# Designing a minibinder against Streptomyces PqqD

A histidine just beyond an exposed β-strand is the landmark of this site on Streptomyces PqqD, the peptide chaperone of pyrroloquinoline quinone biosynthesis. Every structure and binding effect below is computed, and none is measured.

Target: MTATVWRPALPPGGLLRTDAARGQEVLLLPERVVVLHGSARRVLELCDGQHTVDDITTQLTQQHPGSARAEDIAHFLTRLHAQGCLQ

Starting binder: MSEEEYEKAYEKLMELAKEGKEAVLNFLKEYMPKEYEVVAPELKGKSIKRVVYLGGVLIIYPEEN

In silico complex, binder last:
């Protein structure tokens, strides 16, 4: 079985930035402007190519019990991948 | 803004994108000034191809003129 476990990562040139003065979180990517709110930044901070989707969901659900759900996080990551915001 | 208010604003932005860049920027400038400050420089000299909302993420796709 040739299983390649997906380890989400920002695309080349992708940068997470927080404007602390404005409290605005962004993902900087070529050819698109991505504005974040809520918990989206916390998910994307783990998208470093070293965490599987399971690692990400486990860590976030442990850190945020009662608010973070594994299926919601996995769906979010899949949707972002489909938009080209993750590789 | 509350989570519900962000979702309503983002849905409005997707509709305004059909009208063009100025409609989107005017809405951001008036109602979402923090987002305006990030978005406006990135759209300088460009138009908007489309706007997509994904729970907690607003994606604006610029188009070169």

That histidine is target H37, and binder helix 1 rests against it. Binder strand 2 pairs with the backbone of target V33 and V35, helix 3 covers target R22, Q24 and V26, and the hairpin reaches the target helix carrying F76, R79, L80 and Q83. Each design is compared with the parent, the best design so far.

## L54S + G56L + V57L + P62M

In the binder hairpin, L54 touches target R79 and L80, G56 makes a backbone hydrogen bond to target H37, V57 meets target L36, F76 and L80, and P62 lies against target E31 and R32.

Together, the substitutions are predicted to improve binding, and this design becomes the parent. Binder M62 gains a backbone hydrogen bond to target E31 and reaches target V33, while L57 contacts target V34, F76 and L80. Binder S54 and L56 only graze the surface. Replacing proline frees a backbone NH, which may extend the strand pairing, though no substitution is isolated here.

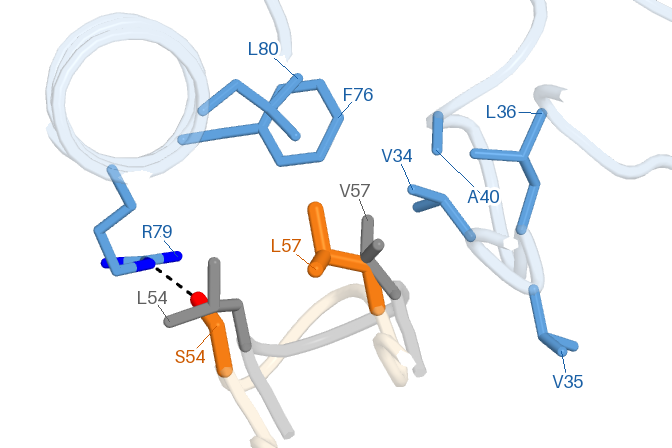
V57L and L54S near target F76, R79 and L80, with old side chains gray, new ones orange and target residues blue. These views use one predicted model apiece and draw its polar contacts as dashes; some don't hold up in repeat predictions, and the text doesn't count them.

## E35D + L56S + L58M + I59V

Binder E35, in helix 3, touches target Q24, V35 and H37, and loop residue L56 grazes that histidine. In strand 2, L58 pairs with target V35, and I59 contacts target R32, V34 and Q83.

Predicted binding is much weaker. The complex cannot be placed reliably, so there are no contacts to explain why.

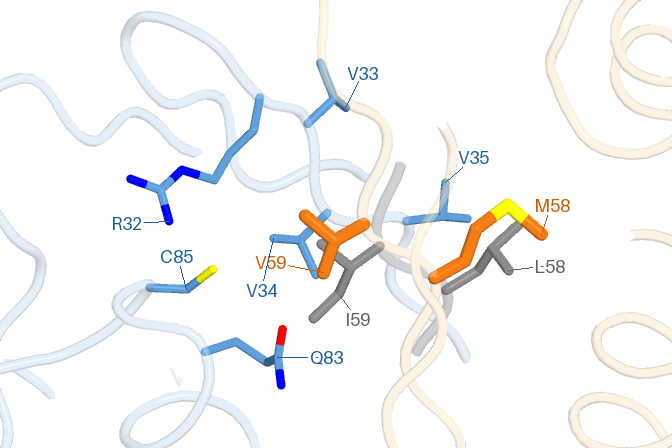
I59V and L58M beside target R32, V34, V35 and Q83.

## V39I

Binder V39, in helix 3, only just reaches target V35. With isoleucine, predicted affinity is essentially unchanged, and the parent stays. The extra carbon makes fuller contact with that valine, apparently too small a gain to matter alone.

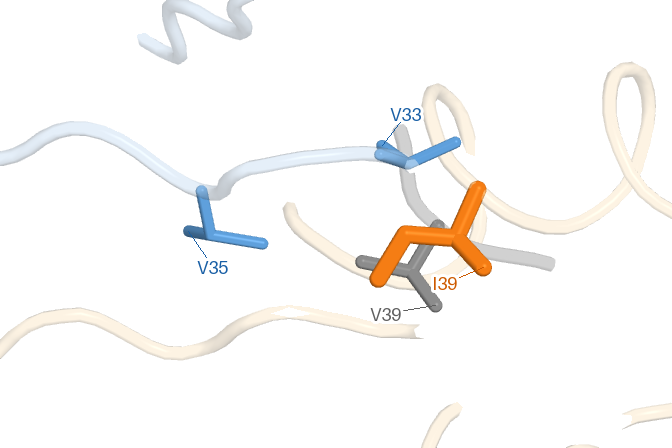
V39I beside target V33 and V35.

## Y6N + V38Y + I59Y

Binder Y6 rests on target H37, V38 on target D19, Q24 and V26, and I59 on target R32, V34 and Q83.

This combination is expected to reduce affinity. Although binder Y38 adds a hydrogen bond to target D19, N6 has no lasting contact and Y59 loses target R32. The lost packing may outweigh the new bond.

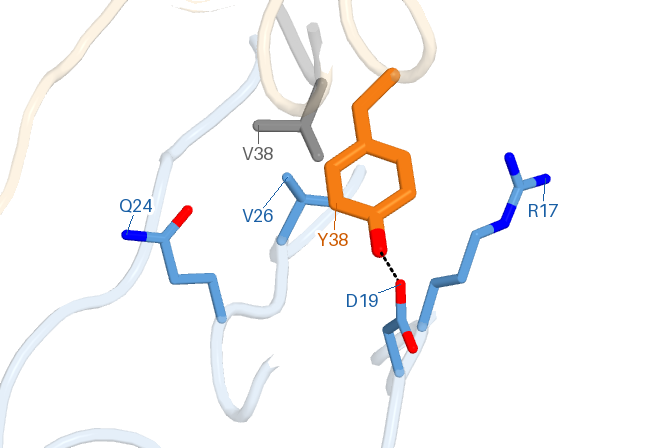
V38Y among target D19, Q24 and V26.

## Y10W + E42K + L56M + L58Q

Binder Y10 hydrogen-bonds to target H37, which L56 skims. Binder E42 forms a salt bridge with target R17, and L58 lies against target V35.

Predicted affinity decreases. Binder M56 reaches target A40, D72 and F76, but W10 loses the histidine, K42 loses the salt bridge, and Q58 keeps only its backbone bond. Polar glutamine is probably a poor cover for valine.

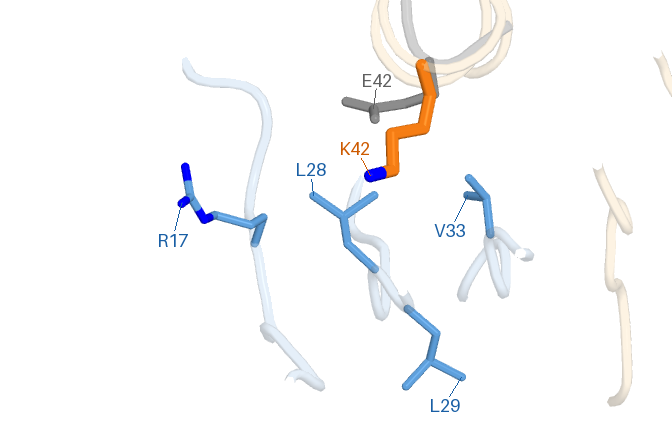
E42K near target R17, L28 and V33.

## Y53S

Binder Y53, in strand 1, has no persistent target contact in the parent. Serine is expected to enhance affinity and is carried forward. It makes no lasting contact either, although neighbouring S54 now touches target Q83. The effect may be indirect, and the contacts do not settle it.

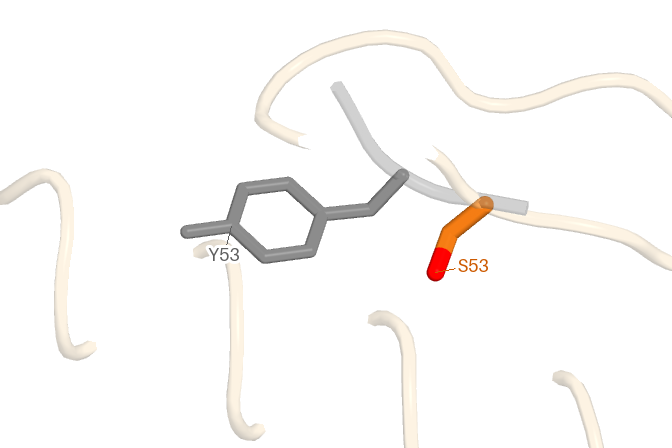
Y53S, with no target residue close enough to draw.

## Y10R + E42H + Y61K

Binder Y10 bonds to target H37, E42 pairs with target R17, and Y61 lies against target R32.

These substitutions are predicted to impair binding severely. Both polar interactions disappear, and binder K61 puts a positive charge beside target R32, where repulsion probably adds to the cost.

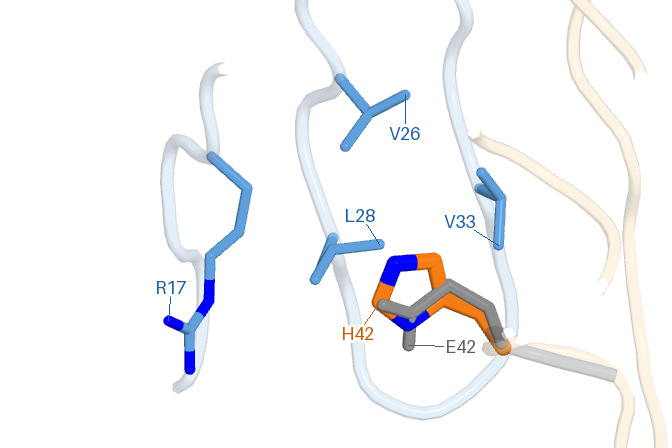
E42H near target R17, L28 and V33.

## E11K + V39I + Y61F

Binder E11, in helix 1, has no stable target contact, V39 grazes target V35, and Y61 covers target R32.

Predicted binding is stronger, making this the parent. Binder I39 settles against target V35, F61 keeps a ring on the arginine, and K11 stays off the interface. Elsewhere, binder K34 gains target R22 and I59 gains target C85, while E42 loses its salt bridge. Closer packing may be responsible, but V39I alone was neutral earlier, so the credit stays with the set.

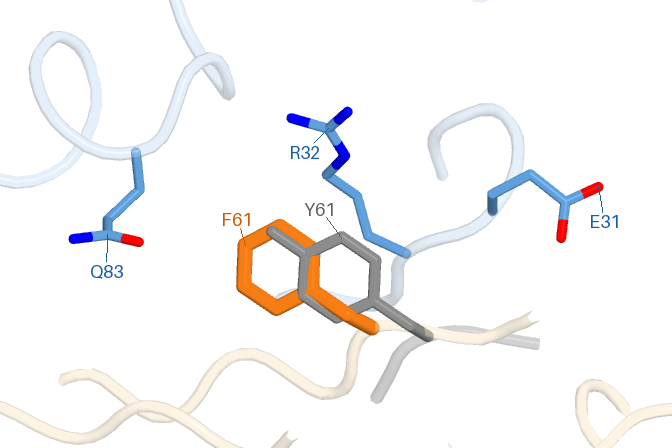
Y61F beside target E31, R32 and Q83.

## K34I + S54G + L58M

Binder K34 lies along target R22 and Q24, S54 now hydrogen-bonds to target R79, and L58 covers target V35.

Predicted affinity decreases sharply. Binder I34 and M58 keep their partners, but G54 loses its bonds to the arginine. Glycine lacks the hydroxyl and may loosen strand 1, although the other substitutions could also contribute.

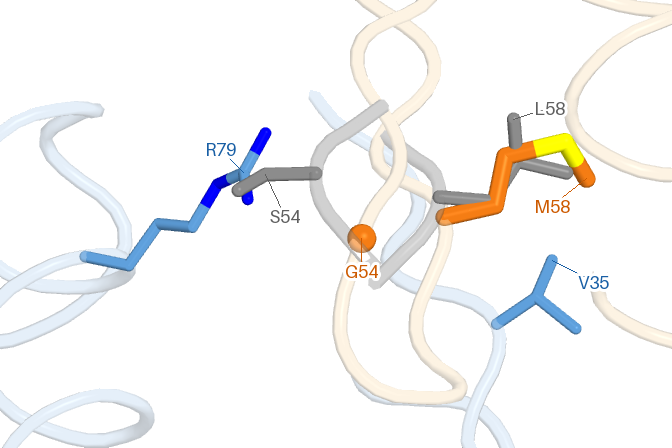
L58M and S54G with target V35 and R79.

## Y6N + E35N + E42S + I60F

Binder Y6 touches target H37, E35 skims target Q24, V35 and H37, E42 contacts target L28 and V33, and I60 pairs with the backbone of target V33.

The design is expected to reduce affinity greatly. Binder F60 reaches target V35 as I39 loses it, N6 leaves the histidine, and S42 hardly reaches its partners. The shorter side chains may leave the helices poorly seated.

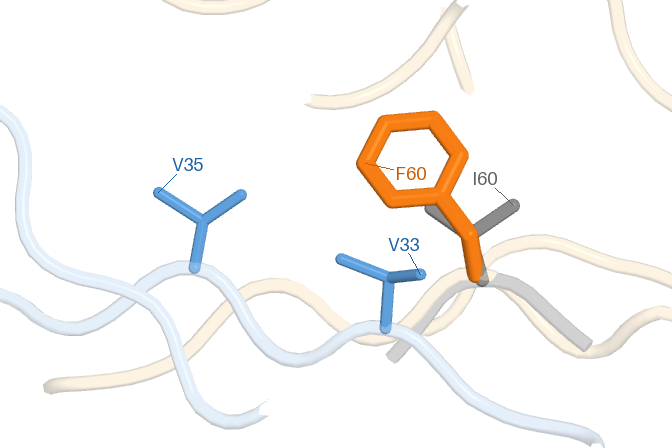
I60F beside target V33 and V35.

## E42L + V52A + M62A + E64D

Binder E42 touches target L28 and V33, V52 brushes target Q83, and M62 spans target E31, R32 and V33. Binder E64 has no regular partner.

Predicted binding is far weaker. Binder A62 retains the backbone bond but none of the packing, and L42 loses target V33. Uncovering this end of the target strand is a plausible cause.

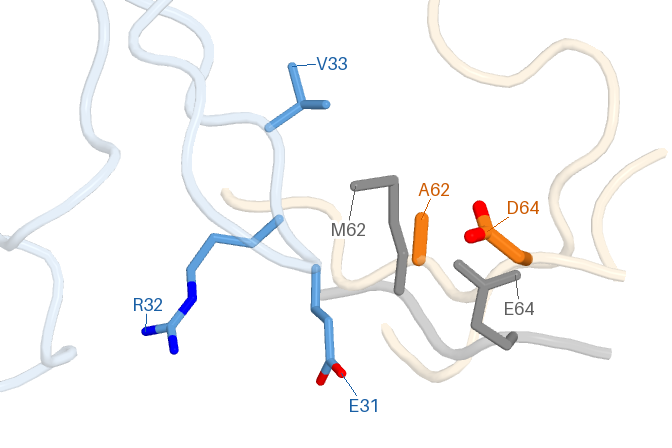
M62A and E64D with target E31, R32 and V33.

## E35A

Binder E35 makes only glancing contact with target Q24, V35 and H37. Alanine is predicted to impair binding. It sits against target Q24, but binder V38 loses target D19 and I39 loses target V35, suggesting a shift in helix 3.

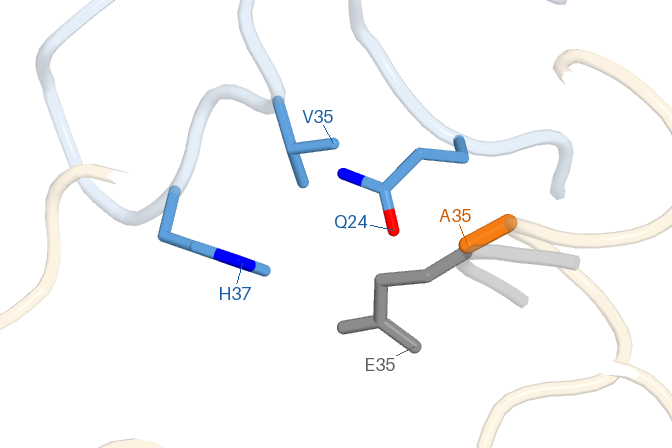
E35A near target Q24, V35 and H37.

## L56V + I60F + F61Q

Binder L56 brushes target V35 and H37, I60 pairs with target V33, and F61 covers target R32.

A large decrease in affinity is predicted. Binder Q61 still touches the arginine and F60 adds target V35, while K34 loses target R22. The contacts explain little, though losing the flat ring at 61 or adding bulk at 60 could matter.

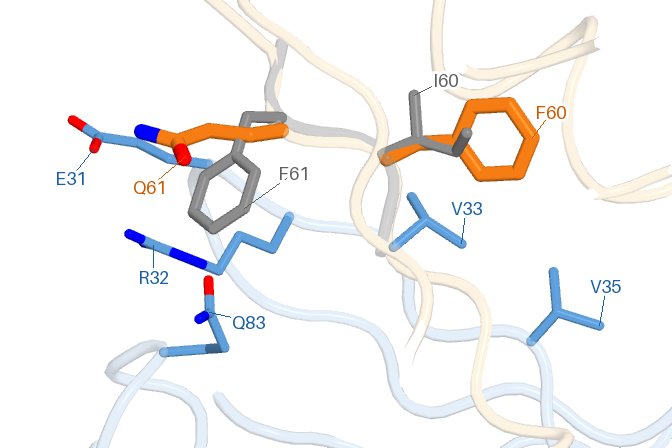
I60F and F61Q near target R32, V33, V35 and Q83.

## M62R

Binder M62 bonds to the backbone of target E31 and lies across target E31, R32 and V33. With arginine, predicted binding is weaker. Those contacts survive, and a hydrogen bond to the backbone of target L29 appears. A positive charge near target R32 and nonpolar V33 may cost more than that bond returns.

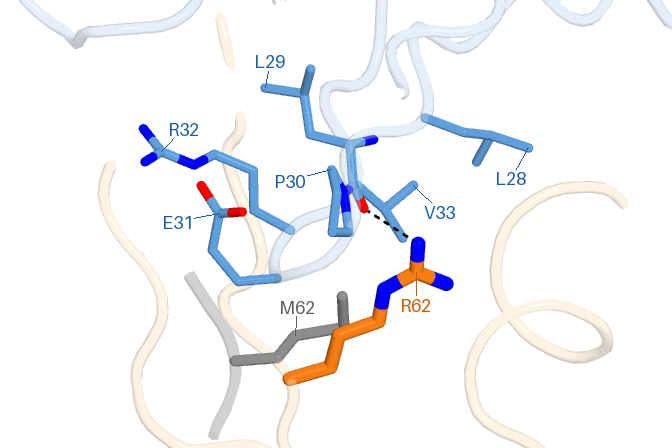
M62R beside target L29, E31, R32 and V33.

## P33E

Binder P33, at the start of helix 3, scarcely contacts target R22. Glutamate is expected to reduce affinity drastically, and no reliable binding arrangement emerges. Proline may help shape the binder here, but there are no contacts to check that against.

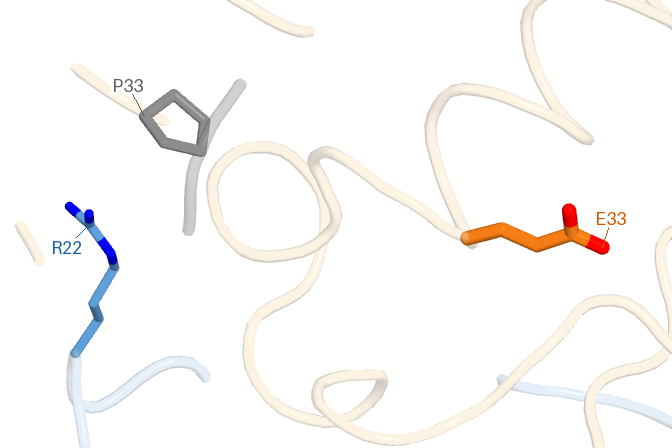
P33E laid onto the parent's pose, near target R22.

## L58R

Binder L58 meets target V35 through both a backbone bond and packing. Arginine is predicted to impair binding greatly, even though it keeps both and adds target H37. Holding a charge against a hydrophobic valine probably carries a desolvation penalty.

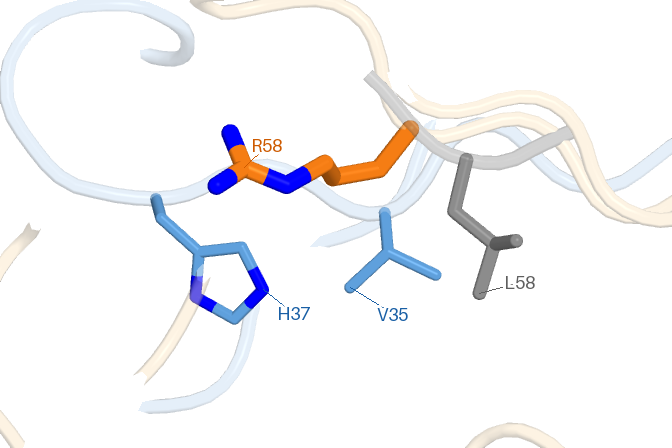
L58R beside target V35 and H37.

## M62K

Binder M62 covers target E31, R32 and V33 near the end of strand 2. Predicted affinity decreases steeply with lysine. The contacts are unchanged, so chemistry is the likelier cause: as with arginine, a cation replaces a neutral chain near target R32.

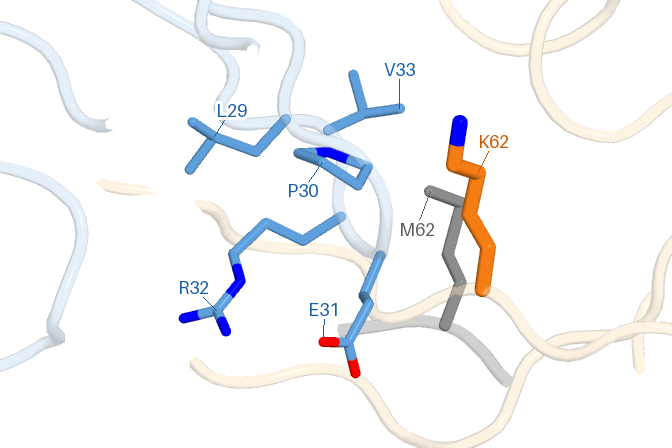
M62K beside target E31, R32 and V33.

## L57V

Binder L57 reaches L80 on the target helix. Restoring the original valine is expected to reduce affinity. It touches target F76 instead, and new hydrogen bonds from binder Y6 and E35 to target H37 do not compensate. Leucine's longer shape seems to fit better between strand and helix.

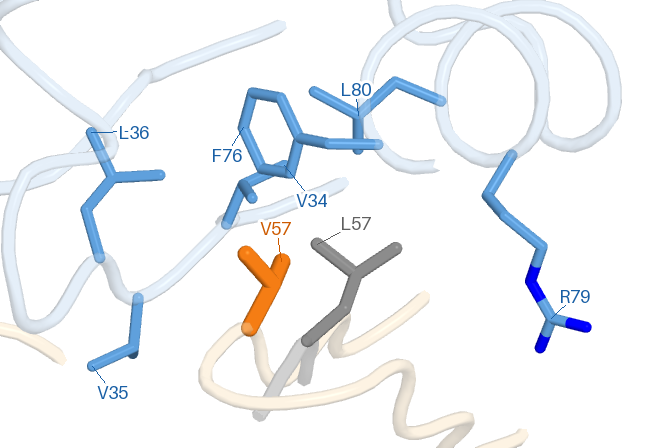
L57V among target V34, F76 and L80.

## Y10E + L57I + F61M + E64K

Binder Y10 bonds to target H37, L57 touches target L80, F61 rests on target R32, and E64 has no consistent contact.

Predicted binding is much weaker. Binder E10 keeps the hydrogen bond and I57 contacts target V34, F76 and L80, but M61 trades target R32 for Q83, and binder L58 loses its packing against target V35. Those losses along the strand may dominate.

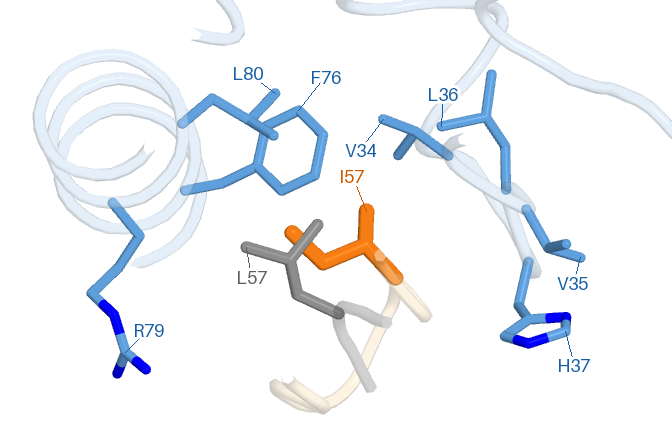
L57I among target V34, L36, F76 and L80.

## The resulting design

The best design carries E11K + V39I + Y53S + L54S + G56L + V57L + Y61F + P62M, and its predicted binding is far stronger than the starting binder's, with a confidently modelled interface.

Final binder: MSEEEYEKAYKKLMELAKEGKEAVLNFLKEYMPKEYEVIAPELKGKSIKRVVSSGLLLIIFMEEN

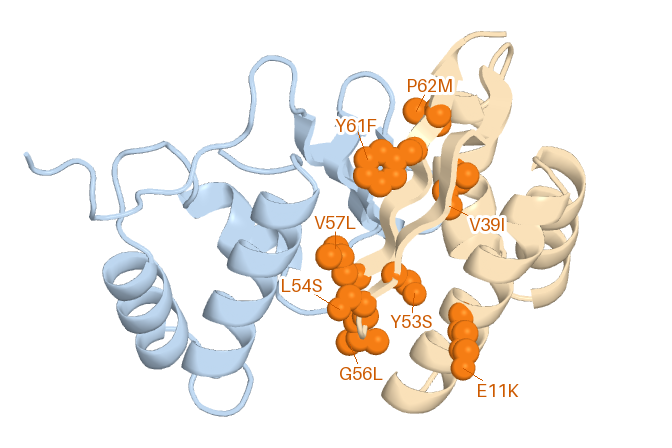
The whole complex, with the target pale blue, the binder pale orange and side chains that differ from the start as orange spheres.

## What this target wants

The predictions favor a binder strand whose positions 58, 60 and 62 pair with the backbone of target V35, V33 and E31. Single substitutions support leucine at binder 57 against target L80, leucine at 58 over target V35, and neutral methionine at 62. They also favor binder P33, E35 and S53, despite their minimal direct contact.

Combined substitutions give less certain support to isoleucine at binder 59 and 60, an aromatic ring at 61 against target R32, serine at 54 near target R79, and tyrosines at 6 and 10 around target H37. Binder K34, V38, I39 and E42 complete the modelled cover over the target sheet.

The predictions argue against positive charge at binder 58 and 62, and probably 61. They also caution against chasing extra hydrogen bonds, since several designs gain one and still lose predicted affinity.